**Client:** The target is an HxlR family transcriptional regulator from Actinomycetes.

Target sequence: MSPVLPLPVTLADRASCAATDILRRVGEKWSVLILALLADRAYGFNELDRTVHGLSRRILTRTLRALESDGLVSRRETPERVEYALTDLGRSLLPLIIAIGEWAVEHASEISAAR

Starting binder sequence: SMTKEEREAWLIRDIKKNGDFMEKLYNIFKREGTSEKAIALFLSSLIADRPSLKQQLAEVLAQ

This is the structural model for those sequences.
């Protein structure tokens, strides 16, 4: 049964939508790889474009905007360039992403067998 | 419209850029305590996105 929403969207509903977005990022290759790269240091946009091989500027822009909107990456203007850096929240997520990868490789035979 | 030499130079830069990116990511994941198997999992998508890269590299090196 789908409940009718007779009340305004609550804070809990917004938090659930935000959490769903984060889970989606964990499954997105470019999001994960960019978060990992930014764990090393801040990068300018053109610097990221040159470094992240195989990713178009359009997709890079879209990915960075999504990560910024999620609070995982901060965008900062300096006199020389726009820089992107991992936030404290983004840094706290990276070990969890790594843990999922570790789980997947540990259970790879079981996962293969179920298919 | 590119000459053979220009295409070859571009390809070599392209392969190097991809290798540099993978090396950066490997070092970062290693520093974060990630196992070799998990690092391979995270980086394998870069290889999958460039299935022709190995073929193109082989062609360049065969010359």
């Amino acid at each position: 049964m789908s409940p009718v929403l007779p009340l305004p969207v609550t804070l809990a509903d917004r938090a659930s939508c935000a959490a769903t977005d984060i889970l989606r990022r964990v499954g997105e290759k470019w999001s994960v790889l960019i978060l990992a790269l930014l764990a090393d240091r801040a990068y300018g946009f053109n610097e990221l474009d040159r470094t992240v091989h195989g990713l178009s500027r359009r997709i890079l822009t879209r990915t960075l905007r999504a990560l910024e909107s999620d609070g995982l990456v901060s965008r900062r203007e300096t006199p020389e360039r726009v820089e992107y850096a991992l936030t404290d929240l983004g840094r706290s997520l990276l070990p969890l992403i790594i843990a999922i990868g570790e789980w997947a490789v540990e259970h790879a035979s079981e996962i293969s067998a179920a298919r | 419209s590119m000459t053979k030499e220009e295409r070859e130079a571009w390809l070599i830069r392209d392969i190097k850029k991809n290798g540099d990116f993978m090396e950066k990511l490997y070092n970062i994941f290693k520093r974060e305590g990630t196992s070799e198997k998990a690092i391979a999992l995270f980086l394998s998508s870069l290889i999958a996105d460039r299935p022709s890269l190995k073929q193109q590299l082989a062609e360049v090196l065969a010359q």

**Consultant:** Every structure here, and every verdict on binding, is computed rather than measured.

**Client:** The first variant changes the binder's Ile28 to Gln, Arg31 to Tyr, Thr34 to Tyr and Leu46 to Phe. In helix 1, Ile28 touches target Ala36, Leu37 and Asp40, and Arg31 forms a salt bridge with that aspartate. Loop residue Thr34 meets target Ile98, and Leu46 in helix 2 meets target Trp30 and Leu33. Is this likely to harm binding?

**Consultant:** Yes, it is predicted to be harmful. No reliable bound arrangement emerges. Losing the salt bridge and adding bulky rings could both matter, but no single change can be blamed. The starting design remains the running best.

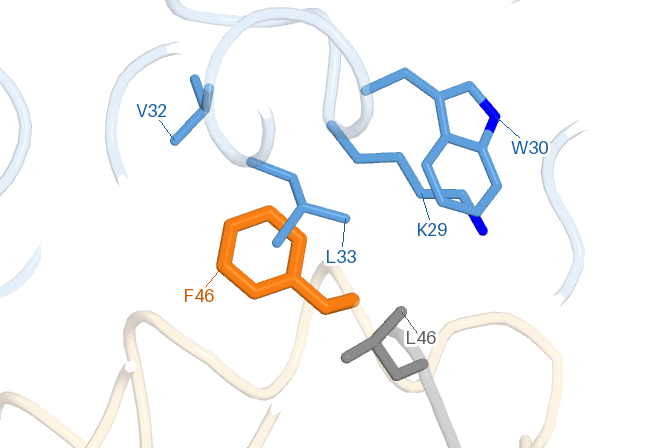
Leu46 to Phe near target Lys29, Trp30, Val32 and Leu33, with the old side chain gray, the new one orange and target residues blue. These views use one predicted model apiece and draw its polar contacts as dashes; the text counts only contacts that most of the models share.

**Client:** What is the expected affinity change for Leu46 to Ile alone, at that contact with target Trp30 and Leu33?

**Consultant:** None to speak of is predicted. Isoleucine keeps both partners, and binder Leu61 picks up target Val105. A similarly sized hydrophobic side chain seems to serve equally well. Leu46 stays.

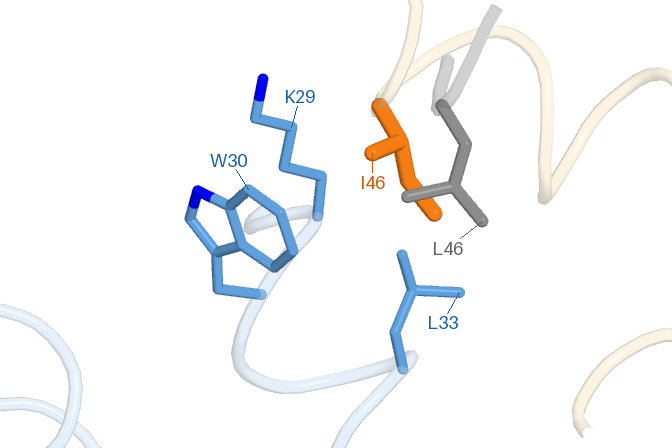
Leu46 to Ile beside target Lys29, Trp30 and Leu33.

**Client:** Binder Lys17, in helix 1, grazes target His53. Following Lys17 to Arg, how does the binder compare with the running best?

**Consultant:** It is predicted to bind comparably. Arginine also only brushes His53, so exchanging these positive side chains apparently adds little here. The change is not kept.

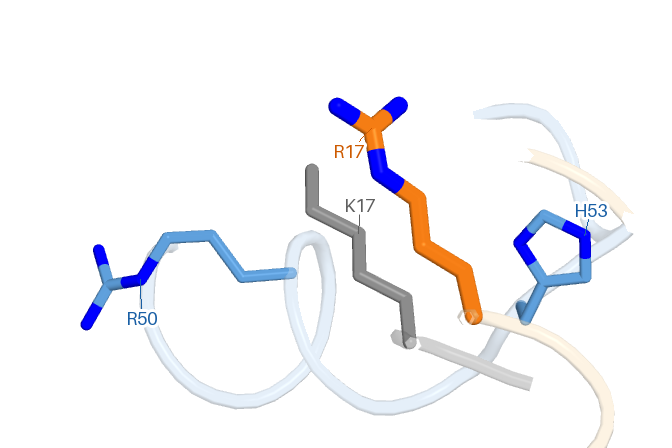
Lys17 to Arg near target Arg50 and His53.

**Client:** Binder Ala38, in helix 2, rests against target Glu102. Is binding worse or better with Ala38 to Ile?

**Consultant:** Worse, by prediction, and the binder can no longer be placed with confidence. The helix probably lies too close to the target here for a larger, branched side chain. Ala38 stays.

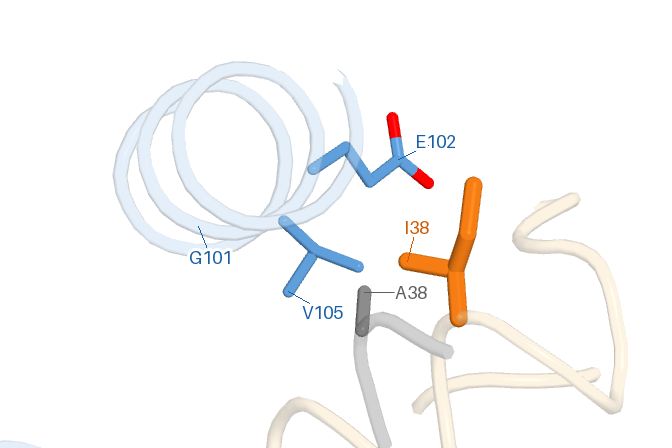
Ala38 to Ile beside target Gly101, Glu102 and Val105.

**Client:** Take Ile28 to Met, Glu32 to Arg, Leu46 to Ile and Arg50 to Asn. Binder Ile28 and Leu46 have the contacts already described. Glu32 in helix 1 pairs with target Arg91 and touches target Leu94 and Ile98, while binder Arg50 in helix 2 has no lasting contact. Does this make a better or a worse binder?

**Consultant:** A worse binder is predicted, with no dependable pose, so the set is dropped. Leu46 to Ile is neutral alone, which points toward the other changes. Arginine facing target Arg91 could cause repulsion, though that change is not isolated.

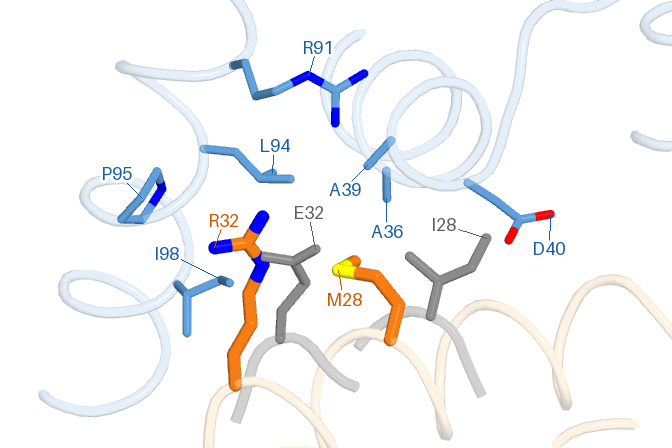
Ile28 to Met and Glu32 to Arg, with target residues including Ala36, Asp40, Arg91, Leu94 and Ile98.

**Client:** Next come Asn18 to Leu, Phe21 to Met, Lys37 to Glu and Leu41 to Val. In helix 1, Asn18 skims target His53, and Phe21 lies against target Leu37, Thr51 and Val52. In helix 2, Lys37 and Leu41 touch target Val105, with Leu41 also reaching target Gly101. Are these likely to be harmful?

**Consultant:** Yes, weaker binding is expected, and none is kept. The modelled complex is too uncertain to show new contacts. Removing the aromatic ring and shortening the leucine may loosen packing on both helices.

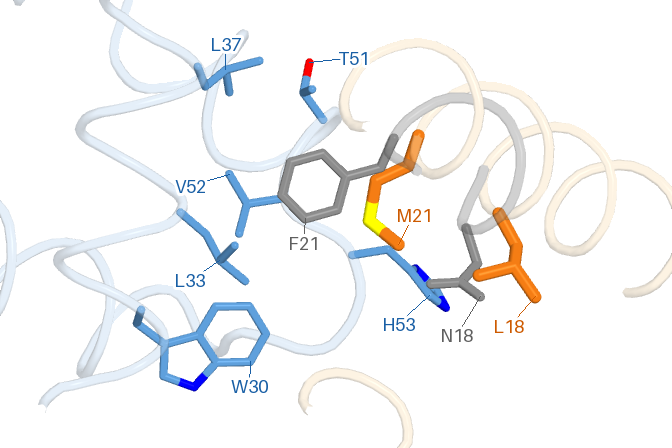
Phe21 to Met and Asn18 to Leu, laid onto the earlier design's pose, near target residues including Leu37, Thr51, Val52 and His53.

**Client:** Another variant has Arg31 to Ile, Thr34 to Val, Phe42 to Leu and Leu46 to Tyr. Binder Phe42, in helix 2, nestles among target Val32, Ile97, Ile98 and Gly101; the others contact target Asp40, Ile98, Trp30 and Leu33. What affinity change is expected?

**Consultant:** A predicted decrease, without a trustworthy pose, so the running best stands. Isoleucine cannot form the salt bridge, and leucine may underfill the phenylalanine's hydrophobic site, but the effects cannot be separated.

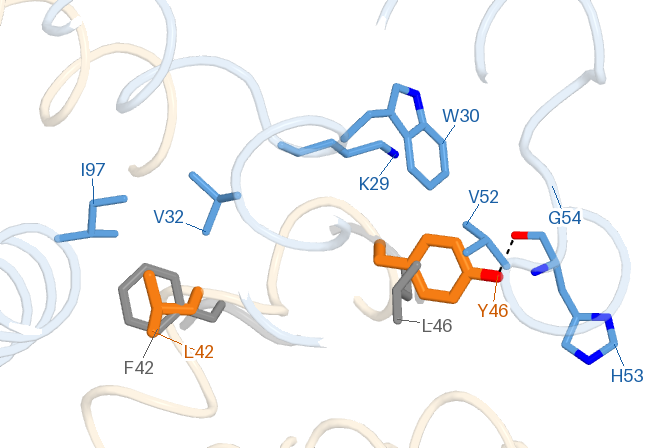
Phe42 to Leu and Leu46 to Tyr, with target residues including Lys29, Trp30, Val32 and Ile97.

**Client:** Binder Ser45, in helix 2, touches target Lys29. After Ser45 to Thr, how does binding compare with the running best?

**Consultant:** Computed binding is comparable. Threonine makes no consistent contact with the target, which suggests the serine's contact is worth little in this design. Ser45 stays.

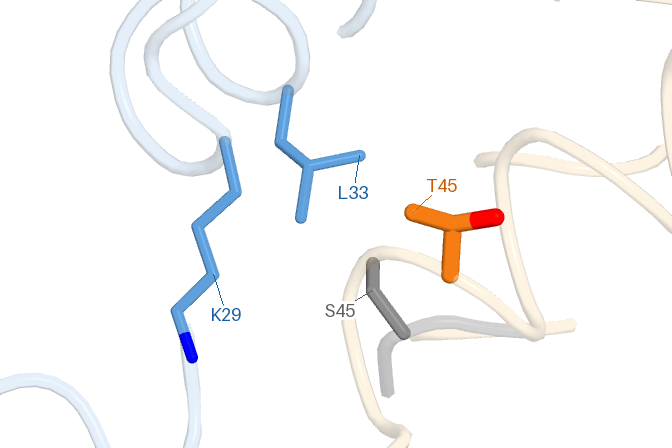
Ser45 to Thr near target Lys29 and Leu33.

**Client:** Consider Phe21 to Ser, Ile28 to Tyr, Thr34 to Ile and Phe42 to Ser. The first two positions cover the area around target Leu37, and the other two the area around target Ile98. Is binding worse or better?

**Consultant:** Worse in the prediction, with no clear placement of the binder. Replacing both phenylalanines with small polar serines plausibly removes much hydrophobic packing, although the other changes may contribute. None is carried forward.

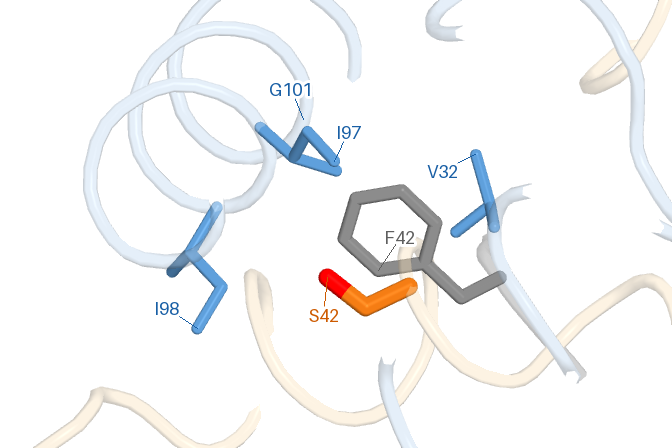
Phe42 to Ser beside target Val32, Ile97, Ile98 and Gly101.

**Client:** Now take Arg13 to Asn, Asp14 to Glu and Lys17 to Arg in helix 1, with Gln55 to Arg in helix 2. Only Lys17 reaches the target, just brushing its His53. Do these make a better or a worse binder?

**Consultant:** A better binder is predicted, and it becomes the running best. None of the new side chains holds a steady target contact. Elsewhere, binder Leu61 gains target Val105 and Ala108, and binder Ala62 makes a backbone hydrogen bond to target Ser109. Those might help, but the contacts do not reveal which change is responsible.

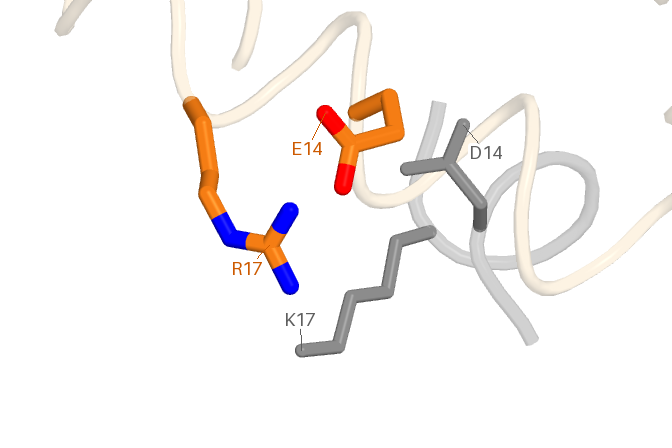
Lys17 to Arg and Asp14 to Glu, with the old binder laid onto the new pose and no target residue close enough to draw.

**Client:** What about Phe21 to Ile, Leu25 to Glu, Phe29 to Leu and Leu46 to Pro? In helix 1, Leu25 touches target Leu33 and Leu37, and Phe29 touches target Leu33, Ala36 and Ile98. Binder Phe21 and Leu46 have their earlier partners. Is harm to binding likely?

**Consultant:** Yes, a large loss is predicted, and no credible pose remains. Glutamate would put a charge against hydrophobic residues, proline may disrupt helix 2, and both aromatic rings disappear. Any of these could contribute, and the set is discarded.

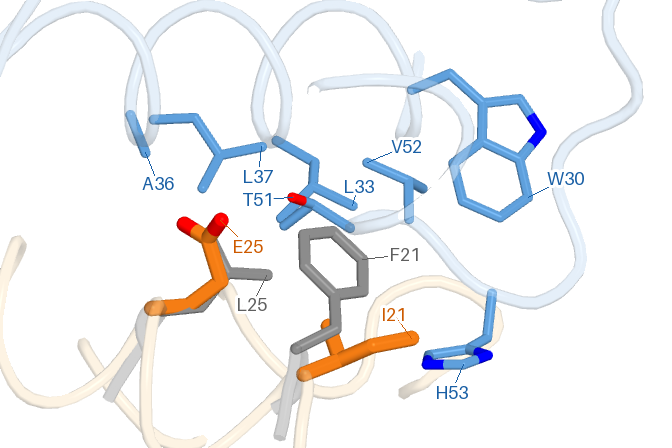
Phe21 to Ile and Leu25 to Glu, with target residues including Leu33, Leu37, Thr51 and Val52.

**Client:** Binder Ala40, in helix 2, has no regular contact with the target. What is the expected affinity change for Ala40 to Lys?

**Consultant:** A large predicted increase, making this the running best. The lysine has no stable target contact either, but the interface shifts. Binder Glu14 now hydrogen-bonds to target His53, and binder Arg17 to the backbone of target Asp49 and Arg50. Binder Phe21 and Leu25 lose target Leu37, and binder Leu46 loses target Trp30. The benefit seems indirect, and how the lysine brings it about is unclear.

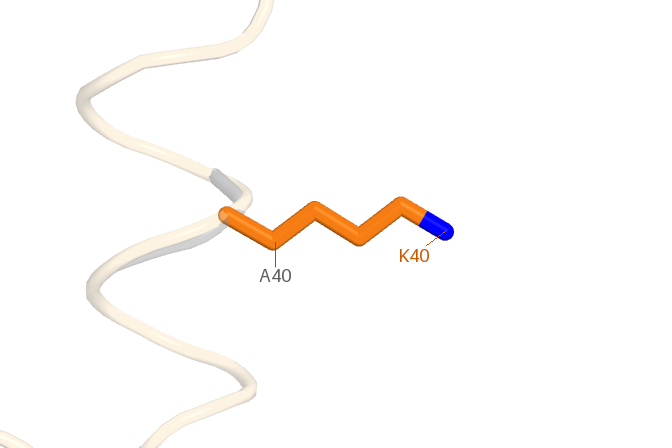
Ala40 to Lys, with no target residue near enough to show.

**Client:** Binder Pro51, also in helix 2, makes no steady contact. Following Pro51 to Ala, how does the binder compare with the running best?

**Consultant:** It is predicted to bind better, and the change is kept. Alanine does not engage the target either, so contacts offer no explanation. It may steady the helix, since it supplies the backbone hydrogen bond donor that proline lacks.

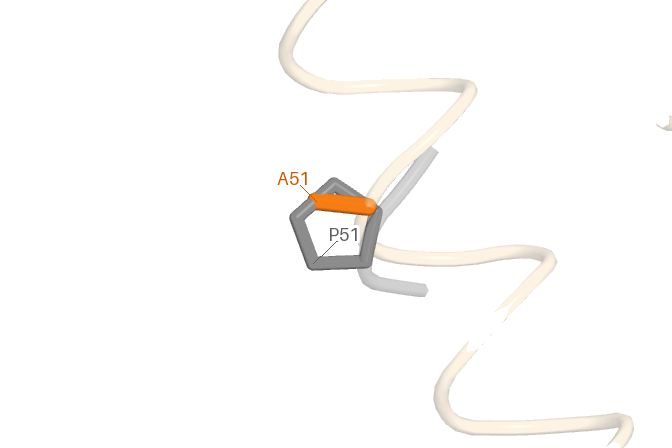
Pro51 to Ala, with no target residue within drawing range.

**Client:** Binder Glu14 hydrogen-bonds to target His53. Is binding worse or better with Glu14 to Ile?

**Consultant:** Modelled binding is worse. Isoleucine still lies against His53, but its side chain cannot hydrogen-bond. That suggests the polar interaction is worth more than simple contact here, and Glu14 stays.

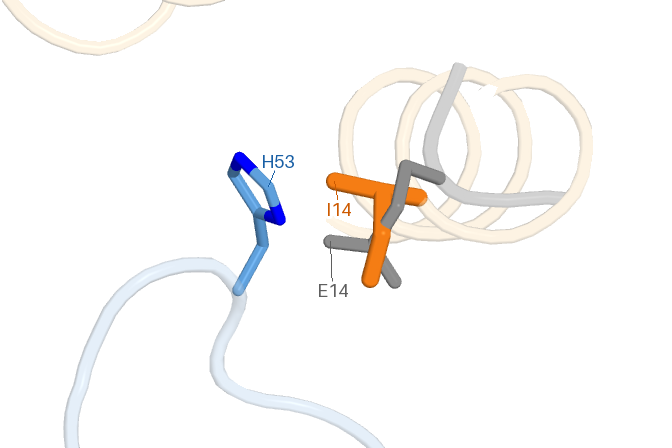
Glu14 to Ile beside target His53.

**Client:** Binder Lys37, early in helix 2, leans on target Val105. Does Lys37 to Ser make a better or a worse binder?

**Consultant:** Neither; predicted binding stays comparable. Serine still touches Val105, so the lysine's length and charge appear dispensable. The running best is unchanged.

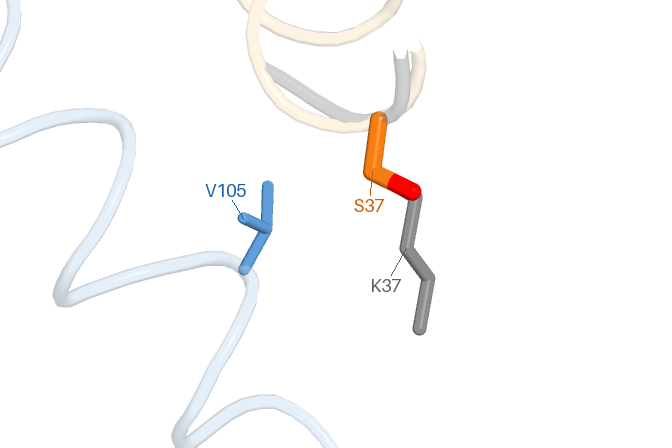
Lys37 to Ser beside target Val105.

**Client:** Binder Leu41 sits against target Gly101 and Val105. Is Leu41 to His likely to be harmful?

**Consultant:** No, it is predicted to be neutral. Histidine keeps Val105 and loses Gly101, so this position seems able to accept a more polar side chain. The change is not adopted.

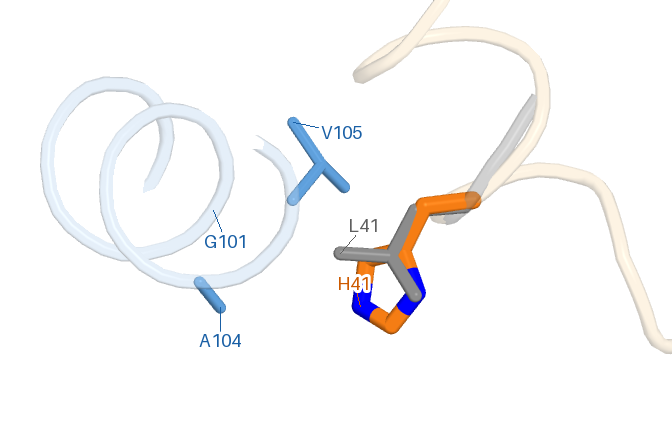
Leu41 to His near target Gly101, Ala104 and Val105.

**Client:** Binder Ala58, in helix 2, has no persistent target contact. What affinity change is expected for Ala58 to Lys?

**Consultant:** Essentially none is computed. Lysine finds no partner on the target, and Ala58 stays. The gain from the same substitution at binder position 40 therefore seems to depend on location rather than positive charge alone.

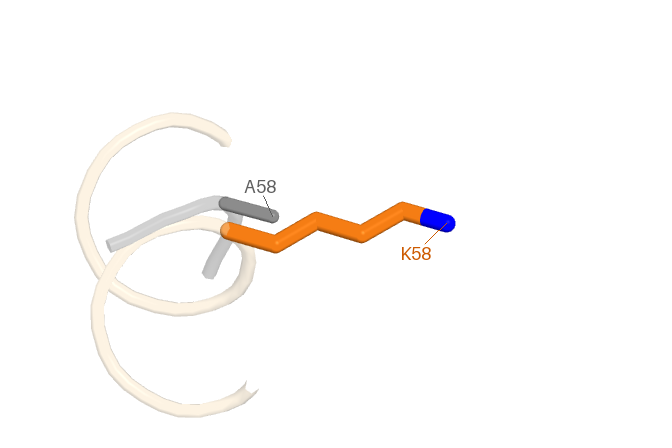
Ala58 to Lys, with no target residue close enough to appear.

**Client:** Back at the contact with target Gly101 and Val105, how does Leu41 to Met compare with the running best?

**Consultant:** It is expected to bind comparably. Methionine keeps both partners, probably because its flexible hydrophobic chain covers much the same surface. Leu41 is retained.

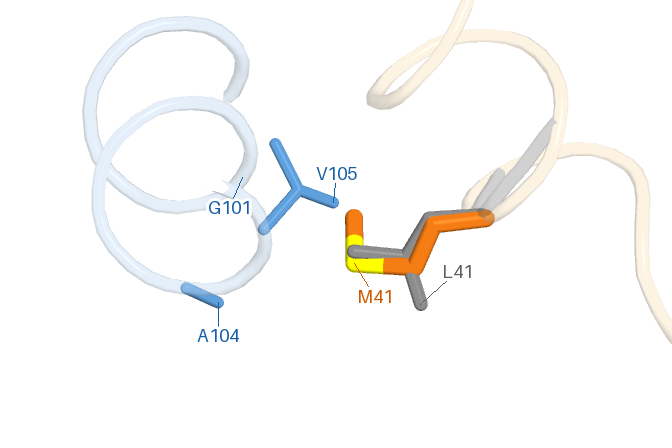
Leu41 to Met near target Gly101, Ala104 and Val105.

**Client:** Binder Phe29, in helix 1, contacts target Leu33, Ala36 and Ile98. Is binding worse or better with Phe29 to His?

**Consultant:** Far worse, according to the prediction. Histidine retains only Ile98. Binder Leu25 shifts from target Leu33 to Leu37, binder Glu32 loses target Leu94, and binder Ser45 loses a hydrogen bond to target Lys29. A smaller, polar ring probably suits this hydrophobic site poorly and unsettles the surrounding contacts. Phe29 stays.

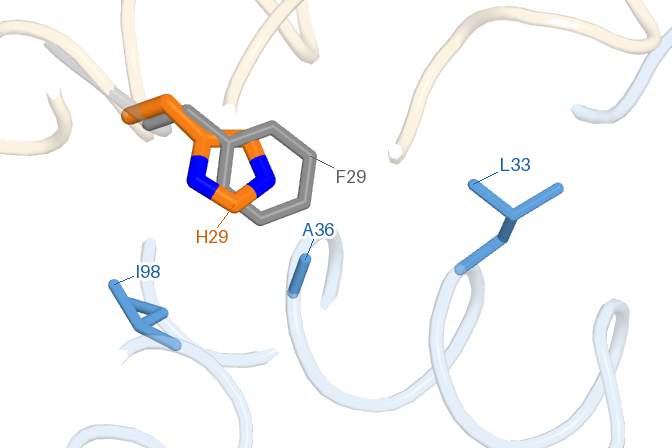
Phe29 to His beside target Leu33, Ala36 and Ile98.

**Client:** Which design is best overall?

**Consultant:** The one carrying Arg13 to Asn, Asp14 to Glu, Lys17 to Arg, Ala40 to Lys, Pro51 to Ala and Gln55 to Arg. It is predicted to bind far better than the start, with a confidently modelled interface.

Final sequence: SMTKEEREAWLINEIKRNGDFMEKLYNIFKREGTSEKAIKLFLSSLIADRASLKRQLAEVLAQ

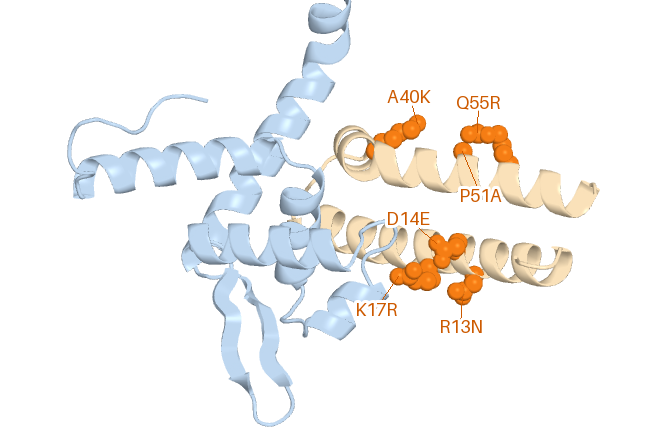
The whole final complex, with the target pale blue, the binder pale orange and side chains that differ from the start as orange spheres.

**Client:** What does this target want from a binder?

**Consultant:** The predictions favor a hydrophobic core, with binder Phe29 against target Leu33, Ala36 and Ile98, and a small residue at binder position 38 beside target Glu102. Binder Phe21, Leu25, Ile28 and Phe42 extend that packing, though the evidence for them comes only from combined changes.

Around the core, they favor polar partners: binder Glu14 for target His53, binder Arg17 for the backbone of target Asp49 and Arg50, binder Arg31 for target Asp40, and binder Ser35 for target Glu102. Of these bonds, only Glu14's is probed by a single change. Away from the interface, they favor Lys40 and Ala51 in the binder.

Binder positions 37, 41, 45, 46 and 58 tolerate the single changes tried, without predicted gain. The predictions argue against a polar ring at binder position 29, branched bulk at 38, a hydrophobic replacement for Glu14, and changing several interface residues at once.